# Side-chain swaps in a minibinder against a cold-shock protein

The target was a cold-shock protein from the Terrabacteria group.

Target sequence: MSTGRVKWFDPEKGYGFIAQDNNGPDVFIHSSALAGRGYPSLDGDQRVSFDILQPGKGLHADNVQPL

Starting binder: GGLPKLTDEEIEEIVEETIEVIKELVELSEEDVEELKEQMRKGFRKNADKDNFAFEVEIDGRKFVIGYEQKNDLINVLLL

Folding the sequences together gives this model.
């Protein structure tokens, strides 16, 4: 489990980036990673918890939840 | 912010790397590869001045989200 803040999220397209609290790389998020809550979008600076997946070089968020 | 704008040379390098990632997910004809590269060039050029961004590309009914985090040169590919 990781934590961070939403850097930006486009609710119409369903993707954005999270800035990690540990100052690691920004983490990509798609709306498909919003874990079972009816959240169509996240506002900037929203604190979140998430898991990190790394299918390639880039980091993807999974199981994203508001804090 | 304050990162340099991506150059055409950098965009070509990122496009070539990204197409190799997509090839690991789906089979592509040579024509499909060229079409996806052109879509990616447009997406990167439109966003070349941003710290991170994402855009969609599509081939043969398959849609991908391409994300890029410029500070760390990290490419994200998501097959929808």
């Amino acid at each position: 489990m990781s934590t961070g803040r939403v850097k930006w999220f486009d609710p119409e397209k369903g993707y954005g980036f999270i800035a990690q609290d540990n100052n690691g790389p920004d983490v990509f998020i798609h709306s498909s990673a919003l874990a079972g809550r009816g959240y169509p979008s996240l506002d900037g600076d929203q604190r979140v918890s998430f898991d990190i997946l790394q299918p390639g070089k880039g980091l993807h968020a999974d199981n994203v939840q508001p804090l | 912010g304050g990162l340099p704008k991506l150059t055409d040379e950098e965009i070509e390098e990122i496009v070539e790397e990204t197409i190799e990632v997509i090839k690991e997910l789906v089979e592509l004809s040579e024509e499909d590869v060229e079409e996806l590269k052109e879509q990616m060039r447009k997406g990167f050029r439109k966003n070349a001045d941003k710290d991170n961004f994402a855009f969609e590309v599509e081939i043969d009914g398959r849609k991908f989200v391409i994300g890029y985090e410029q500070k760390n040169d990290l490419i994200n590919v998501l097959l929808l």

All structures and binding effects described here were predicted by computation, and none was measured in an experiment.

## 1. Position 17

Swapping binder glutamate 17 to proline left predicted binding essentially unchanged. Glu17, in the first helix, had formed a salt bridge with target Lys57, whereas proline made no lasting contact. The bridge therefore seemed dispensable. The starting design remained the current lead.

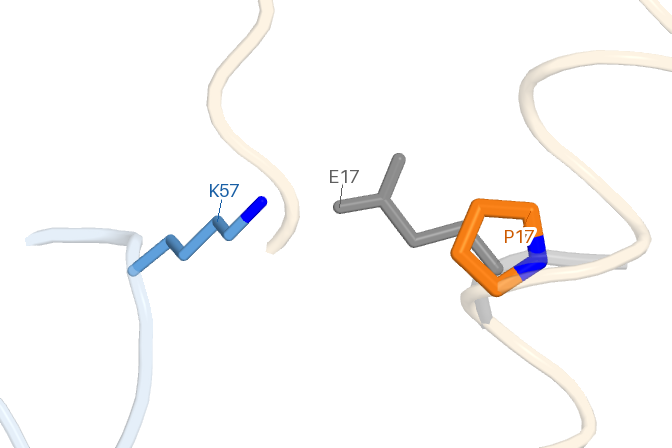
Glutamate 17 to proline near target Lys57, with the old side chain gray, the new one orange and the target blue. Throughout, dashed lines are the polar contacts of just the one model drawn; only those that persist from model to model count as bonds in the text.

## 2. Positions 52 and 55

Changing asparagine 52 to valine and phenylalanine 55 to valine, both in the binder's first strand, reduced predicted binding. Asn52 had hydrogen-bonded to target Trp8 and Asp26 and rested against Phe17; binder Phe55 only grazed target Tyr15. The variant could not be placed reliably, but valine's inability to form side-chain hydrogen bonds may have mattered.

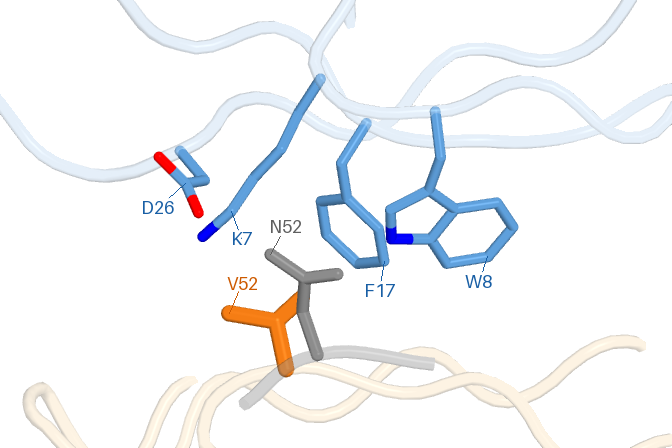
Asparagine 52 to valine, with target Lys7, Trp8, Phe17 and Asp26.

## 3. Positions 52 and 74

Asparagine 52 to isoleucine with leucine 74 to methionine gave a far poorer predicted binder. Leu74, in the third strand, had lain against target Pro25 and Lys57. No dependable complex emerged. Position 52 had again lost its polar group, though either swap could have been responsible.

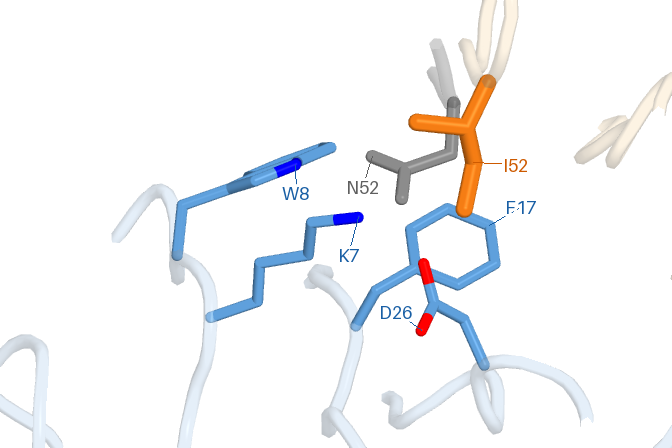
Asparagine 52 to isoleucine, with target Lys7, Trp8, Phe17 and Asp26.

## 4. Positions 44 and 52

Phenylalanine 44 to tyrosine with asparagine 52 to threonine improved predicted binding, and this variant became the current lead. Position 44, in the second helix, had no persistent target contact either way. Thr52 kept the hydrogen bond to target Trp8 and nestled against Phe17 and Asp26. Binder Asp51 gained a salt bridge to target Lys7, while Glu17 lost its bridge.

Threonine resembles valine in shape but carries a hydroxyl, suggesting that hydrogen bonding mattered here, although no variant changed position 52 alone.

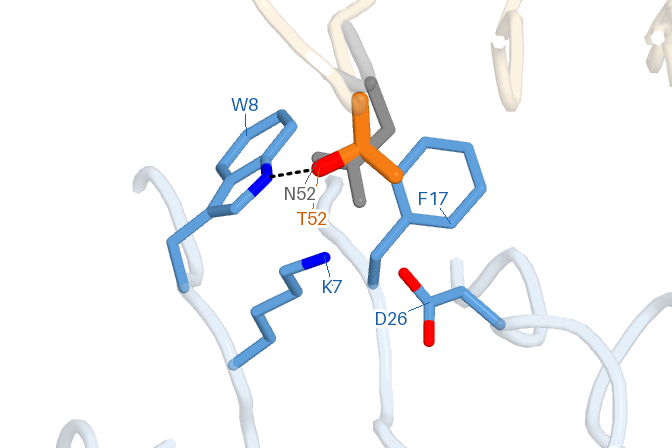
Asparagine 52 to threonine, with target Lys7, Trp8, Phe17 and Asp26.

## 5. Positions 53, 54, 55 and 78

This variant combined phenylalanine 53 to lysine, alanine 54 to leucine, phenylalanine 55 to tyrosine and leucine 78 to alanine. The calculation strongly disfavored it and yielded no trustworthy arrangement. Binder Ala54 had sat against target Tyr15, and Leu78 against target Phe28 and His30; both binder phenylalanines made only glancing contacts. Crowding at 54 or lost nonpolar surface at 78 could have contributed.

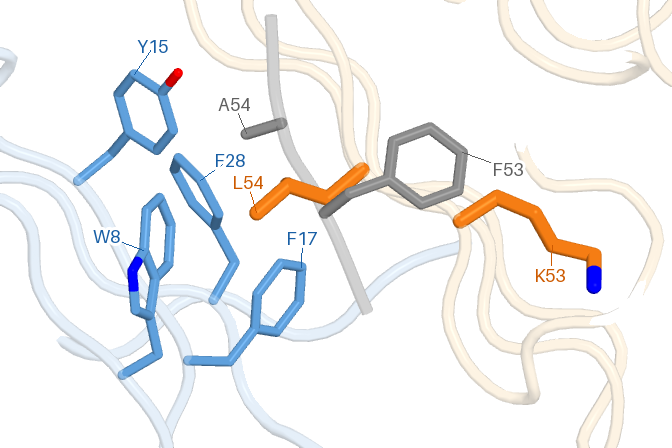
Alanine 54 to leucine and phenylalanine 53 to lysine, with target Trp8, Tyr15, Phe17 and Phe28.

## 6. Positions 62 and 71

With arginine 62 changed to lysine and lysine 71 to arginine, predicted binding stayed about level, and neither swap was kept. Position 62 remained uninvolved. Unlike lysine, Arg71 reached from its loop to hydrogen-bond with the backbone of target Gly24 and form a salt bridge with Asp26. These added contacts brought no evident benefit.

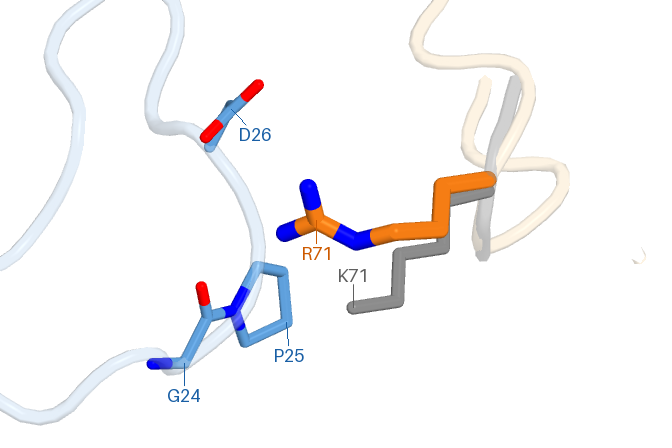
Lysine 71 to arginine, with target Gly24, Pro25 and Asp26.

## 7. Positions 68, 69, 73 and 80

Together, tyrosine 68 to lysine, glutamate 69 to glutamine, aspartate 73 to glutamate and leucine 80 to phenylalanine were predicted to diminish binding. Gln69 replaced a like-charge encounter with target Asp26 by hydrogen bonds, but no longer leaned on Phe17. Binder Asn72 also lost target Pro25. Position 80 still met target His30, and positions 68 and 73 were marginal. The lost packing may have outweighed the relief of repulsion.

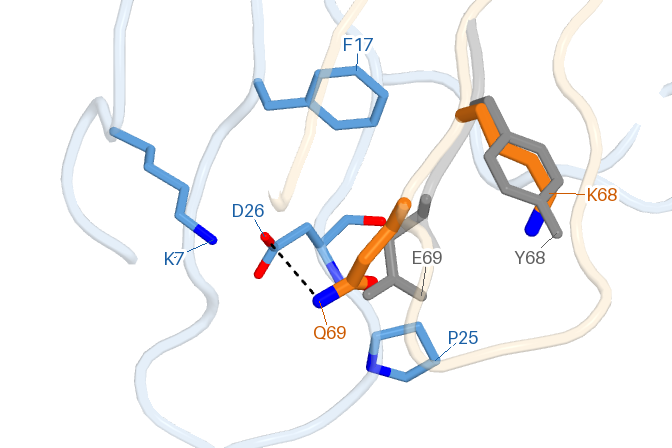
Glutamate 69 to glutamine and tyrosine 68 to lysine, with target Lys7, Phe17, Pro25 and Asp26.

## 8. Position 71

Lysine 71 to arginine alone made no appreciable difference to predicted binding, so the current lead stood. This time Arg71 held no stable target contact, suggesting that its earlier salt bridge was easily broken.

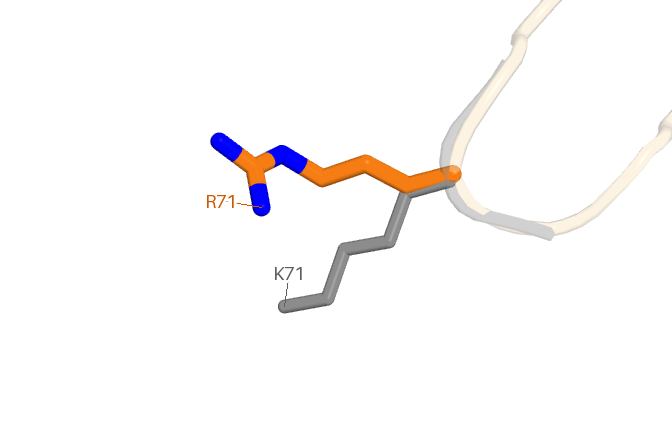
Lysine 71 to arginine, with no target residue near enough to draw.

## 9. Positions 68, 72 and 75

Tyrosine 68 to glutamine, asparagine 72 to arginine and isoleucine 75 to lysine sharply reduced predicted binding. All three positions kept their contacts, including the backbone hydrogen bond from 75 to target Gly58. Elsewhere, binder Glu56, Glu69 and Leu74 lost their packing against target Tyr15, Phe17 and Lys57, respectively, although Glu69 gained a hydrogen bond to the backbone of target Asp26. Replacing two largely nonpolar strand residues may have unsettled the binder's sheet.

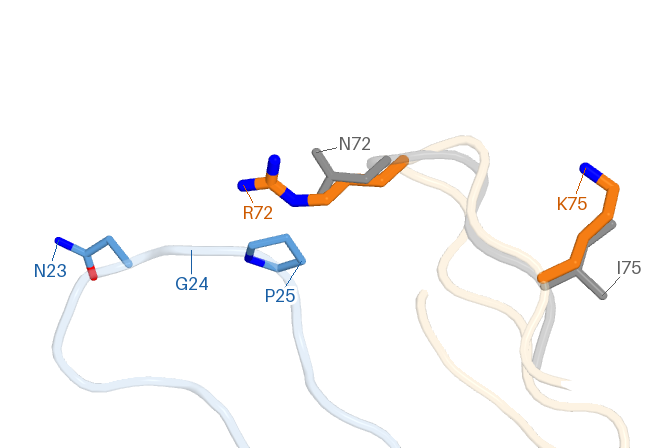
Asparagine 72 to arginine and isoleucine 75 to lysine, with target Asn23, Gly24 and Pro25.

## 10. Positions 76 and 77

Asparagine 76 to phenylalanine with valine 77 to asparagine was expected to hurt binding. Asn76, in the third strand, had hydrogen-bonded to target His60 and the Leu59 backbone. Phenylalanine offered only packing, against target Phe17, Phe28, Gly58 and Leu59, while binder Glu69, Asn72 and Leu74 lost contacts. A new backbone hydrogen bond from Asn77 to target His60 apparently did not compensate.

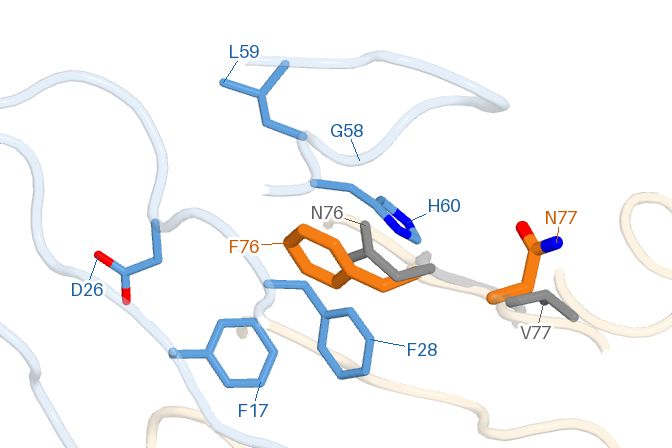
Asparagine 76 to phenylalanine and valine 77 to asparagine, with target Phe17, Phe28, Gly58, Leu59 and His60.

## 11. Position 70

Glutamine 70 to lysine was predicted to boost binding and was carried into the current lead. Neither residue at this loop position steadily touched the target, and the salt bridge between binder Asp51 and target Lys7 disappeared. The contacts did not explain the gain.

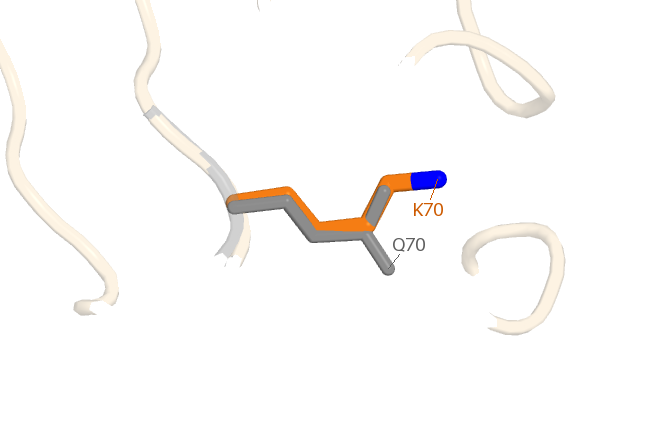
Glutamine 70 to lysine, with no target residue close enough to show.

## 12. Positions 17, 67, 69 and 74

Glutamate 17 to glutamine, glycine 67 to valine, glutamate 69 to asparagine and leucine 74 to phenylalanine produced a much poorer predicted binder, with no reliable placement. Gly67, in the second strand, had skimmed target Phe17 and Phe28, so valine may have lacked room. Disturbing Glu69 against target Phe17, or Leu74 against target Pro25, was also a plausible cause.

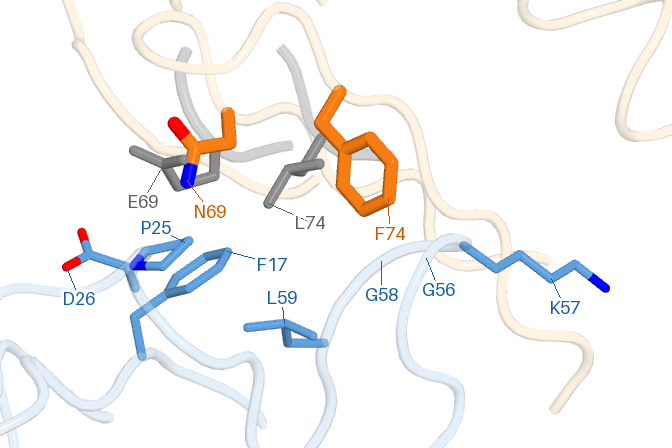
Glutamate 69 to asparagine and leucine 74 to phenylalanine, with target Phe17, Pro25, Asp26 and Gly56 through Leu59.

## 13. Positions 8, 71 and 80

Aspartate 8 to glutamate, lysine 71 to arginine and leucine 80 to glutamine were favored by the calculation, and all entered the current lead. Position 8 stayed out of the interface. Arg71 again engaged target Gly24 and Asp26, and Gln80 hydrogen-bonded to target His30, where leucine had merely rested. Because arginine alone had been neutral earlier, the polar partner for histidine was a plausible contributor, though it was never isolated.

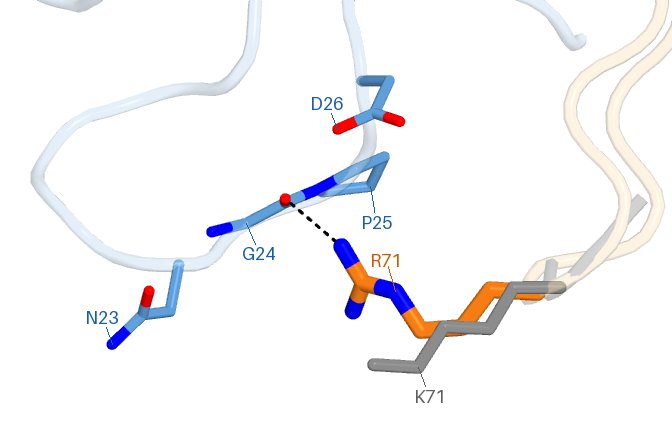
Lysine 71 to arginine, with target Asn23, Gly24, Pro25 and Asp26.

## 14. Positions 56 and 78

After swaps of glutamate 56 to methionine and leucine 78 to aspartate, predicted binding fell steeply. Met56 gave up the contact with target Tyr15. Leu78 had pressed against target His30, whereas Asp78 only brushed Phe28, His30 and His60. A short, charged side chain probably suited these rings poorly, but either loss could have mattered.

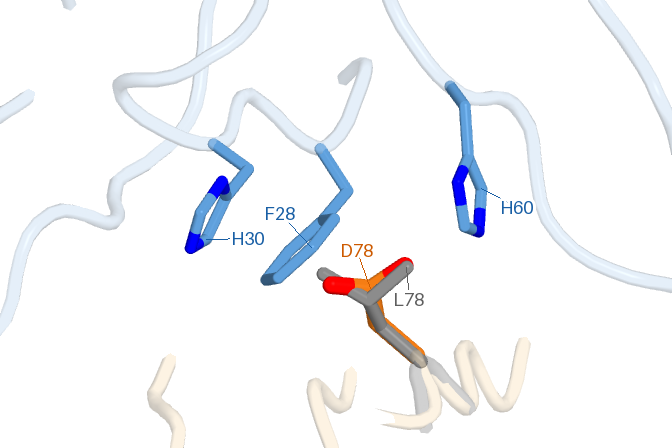
Leucine 78 to aspartate, with target Phe28, His30 and His60.

## 15. Positions 55, 65 and 69

Phenylalanine 55 to glutamate, valine 65 to threonine and glutamate 69 to asparagine were expected to hurt binding greatly. Thr65 still met target Tyr15 and Phe28, but brought a hydroxyl to an aromatic patch. The shorter Asn69 scarcely reached target Phe17 and Asp26, and binder Gln80 lost its hydrogen bond. Restored salt bridges from binder Glu17 and Asp51 apparently could not offset these changes.

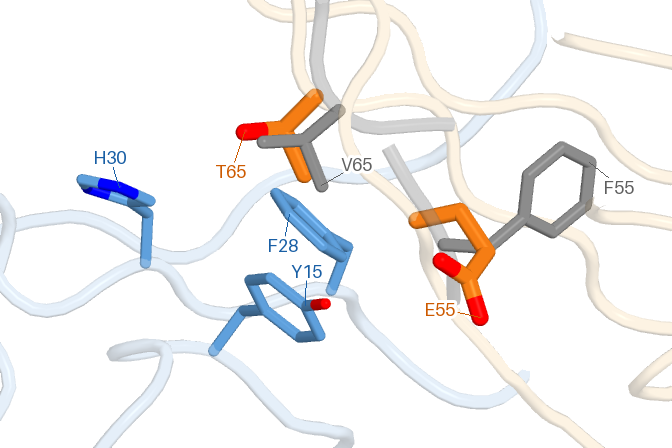
Valine 65 to threonine and phenylalanine 55 to glutamate, with target Tyr15, Phe28 and His30.

## 16. Positions 1, 31, 63 and 78

Glycine 1 to serine, glutamate 31 to serine, lysine 63 to threonine and leucine 78 to phenylalanine gave a better predicted binder, which became the current lead. Only position 78 consistently contacted the target. Where leucine had covered target His30, phenylalanine spanned Phe28, His30 and His60, although binder Leu74 lost target Lys57. Broader aromatic packing was a likely explanation, but the other swaps may have contributed.

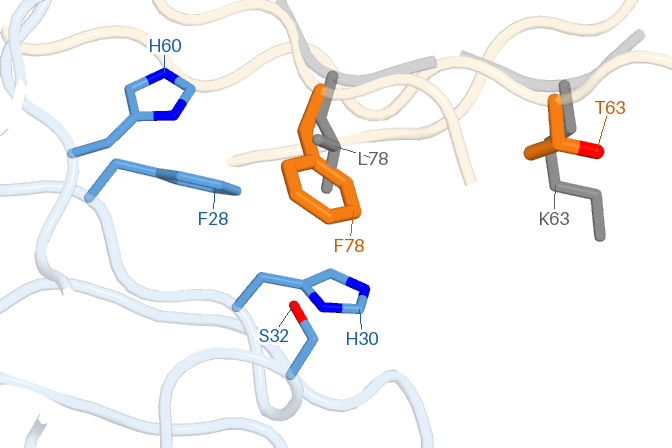
Leucine 78 to phenylalanine and lysine 63 to threonine, with target Phe28, His30, Ser32 and His60.

## What the predictions favored

Variant 16 was the best overall and a far better predicted binder than the start, with a confidently modelled interface. It accumulated the swaps of variants 4, 11, 13 and 16.

Final binder: SGLPKLTEEEIEEIVEETIEVIKELVELSESDVEELKEQMRKGYRKNADKDTFAFEVEIDGRTFVIGYEKRNDLINVFLQ

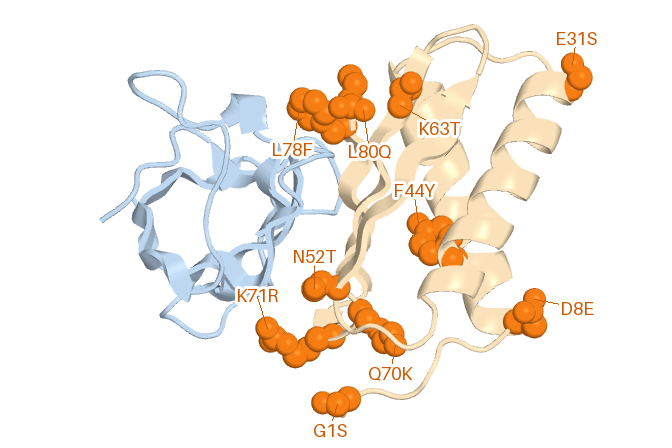
The final complex, with the target pale blue, the binder pale orange and side chains that differ from the start as orange spheres.

The predictions favored a binder sheet covering the target's aromatic residues. Small Ala54 and nonpolar Val65 lay against target Tyr15, with Val65 also reaching Phe28, and a large aromatic residue at 78 covered target Phe28, His30 and His60. Binder Leu74 supplied nonpolar contact with target Pro25 and Leu59, beside the backbone pairing of Ile75 with target Gly58.

Around this packing, the favored polar residues had specific target partners: Thr52 with Trp8, Glu56 with Lys13 and Tyr15, Asn76 with the Leu59 backbone, and Gln80 with His30. Salt bridges from binder positions 17, 51 and 71 appeared to count for less.

The calculation disfavored variants with a purely nonpolar residue at 52, added bulk at 54, 67 or 76, a small or charged residue at 78, or polar replacements at 65, 68 or 75. Every variant replacing Glu69 also fared worse, despite its closeness to target Asp26. Most of these swaps came in groups, so the preferences at individual positions remained inferences.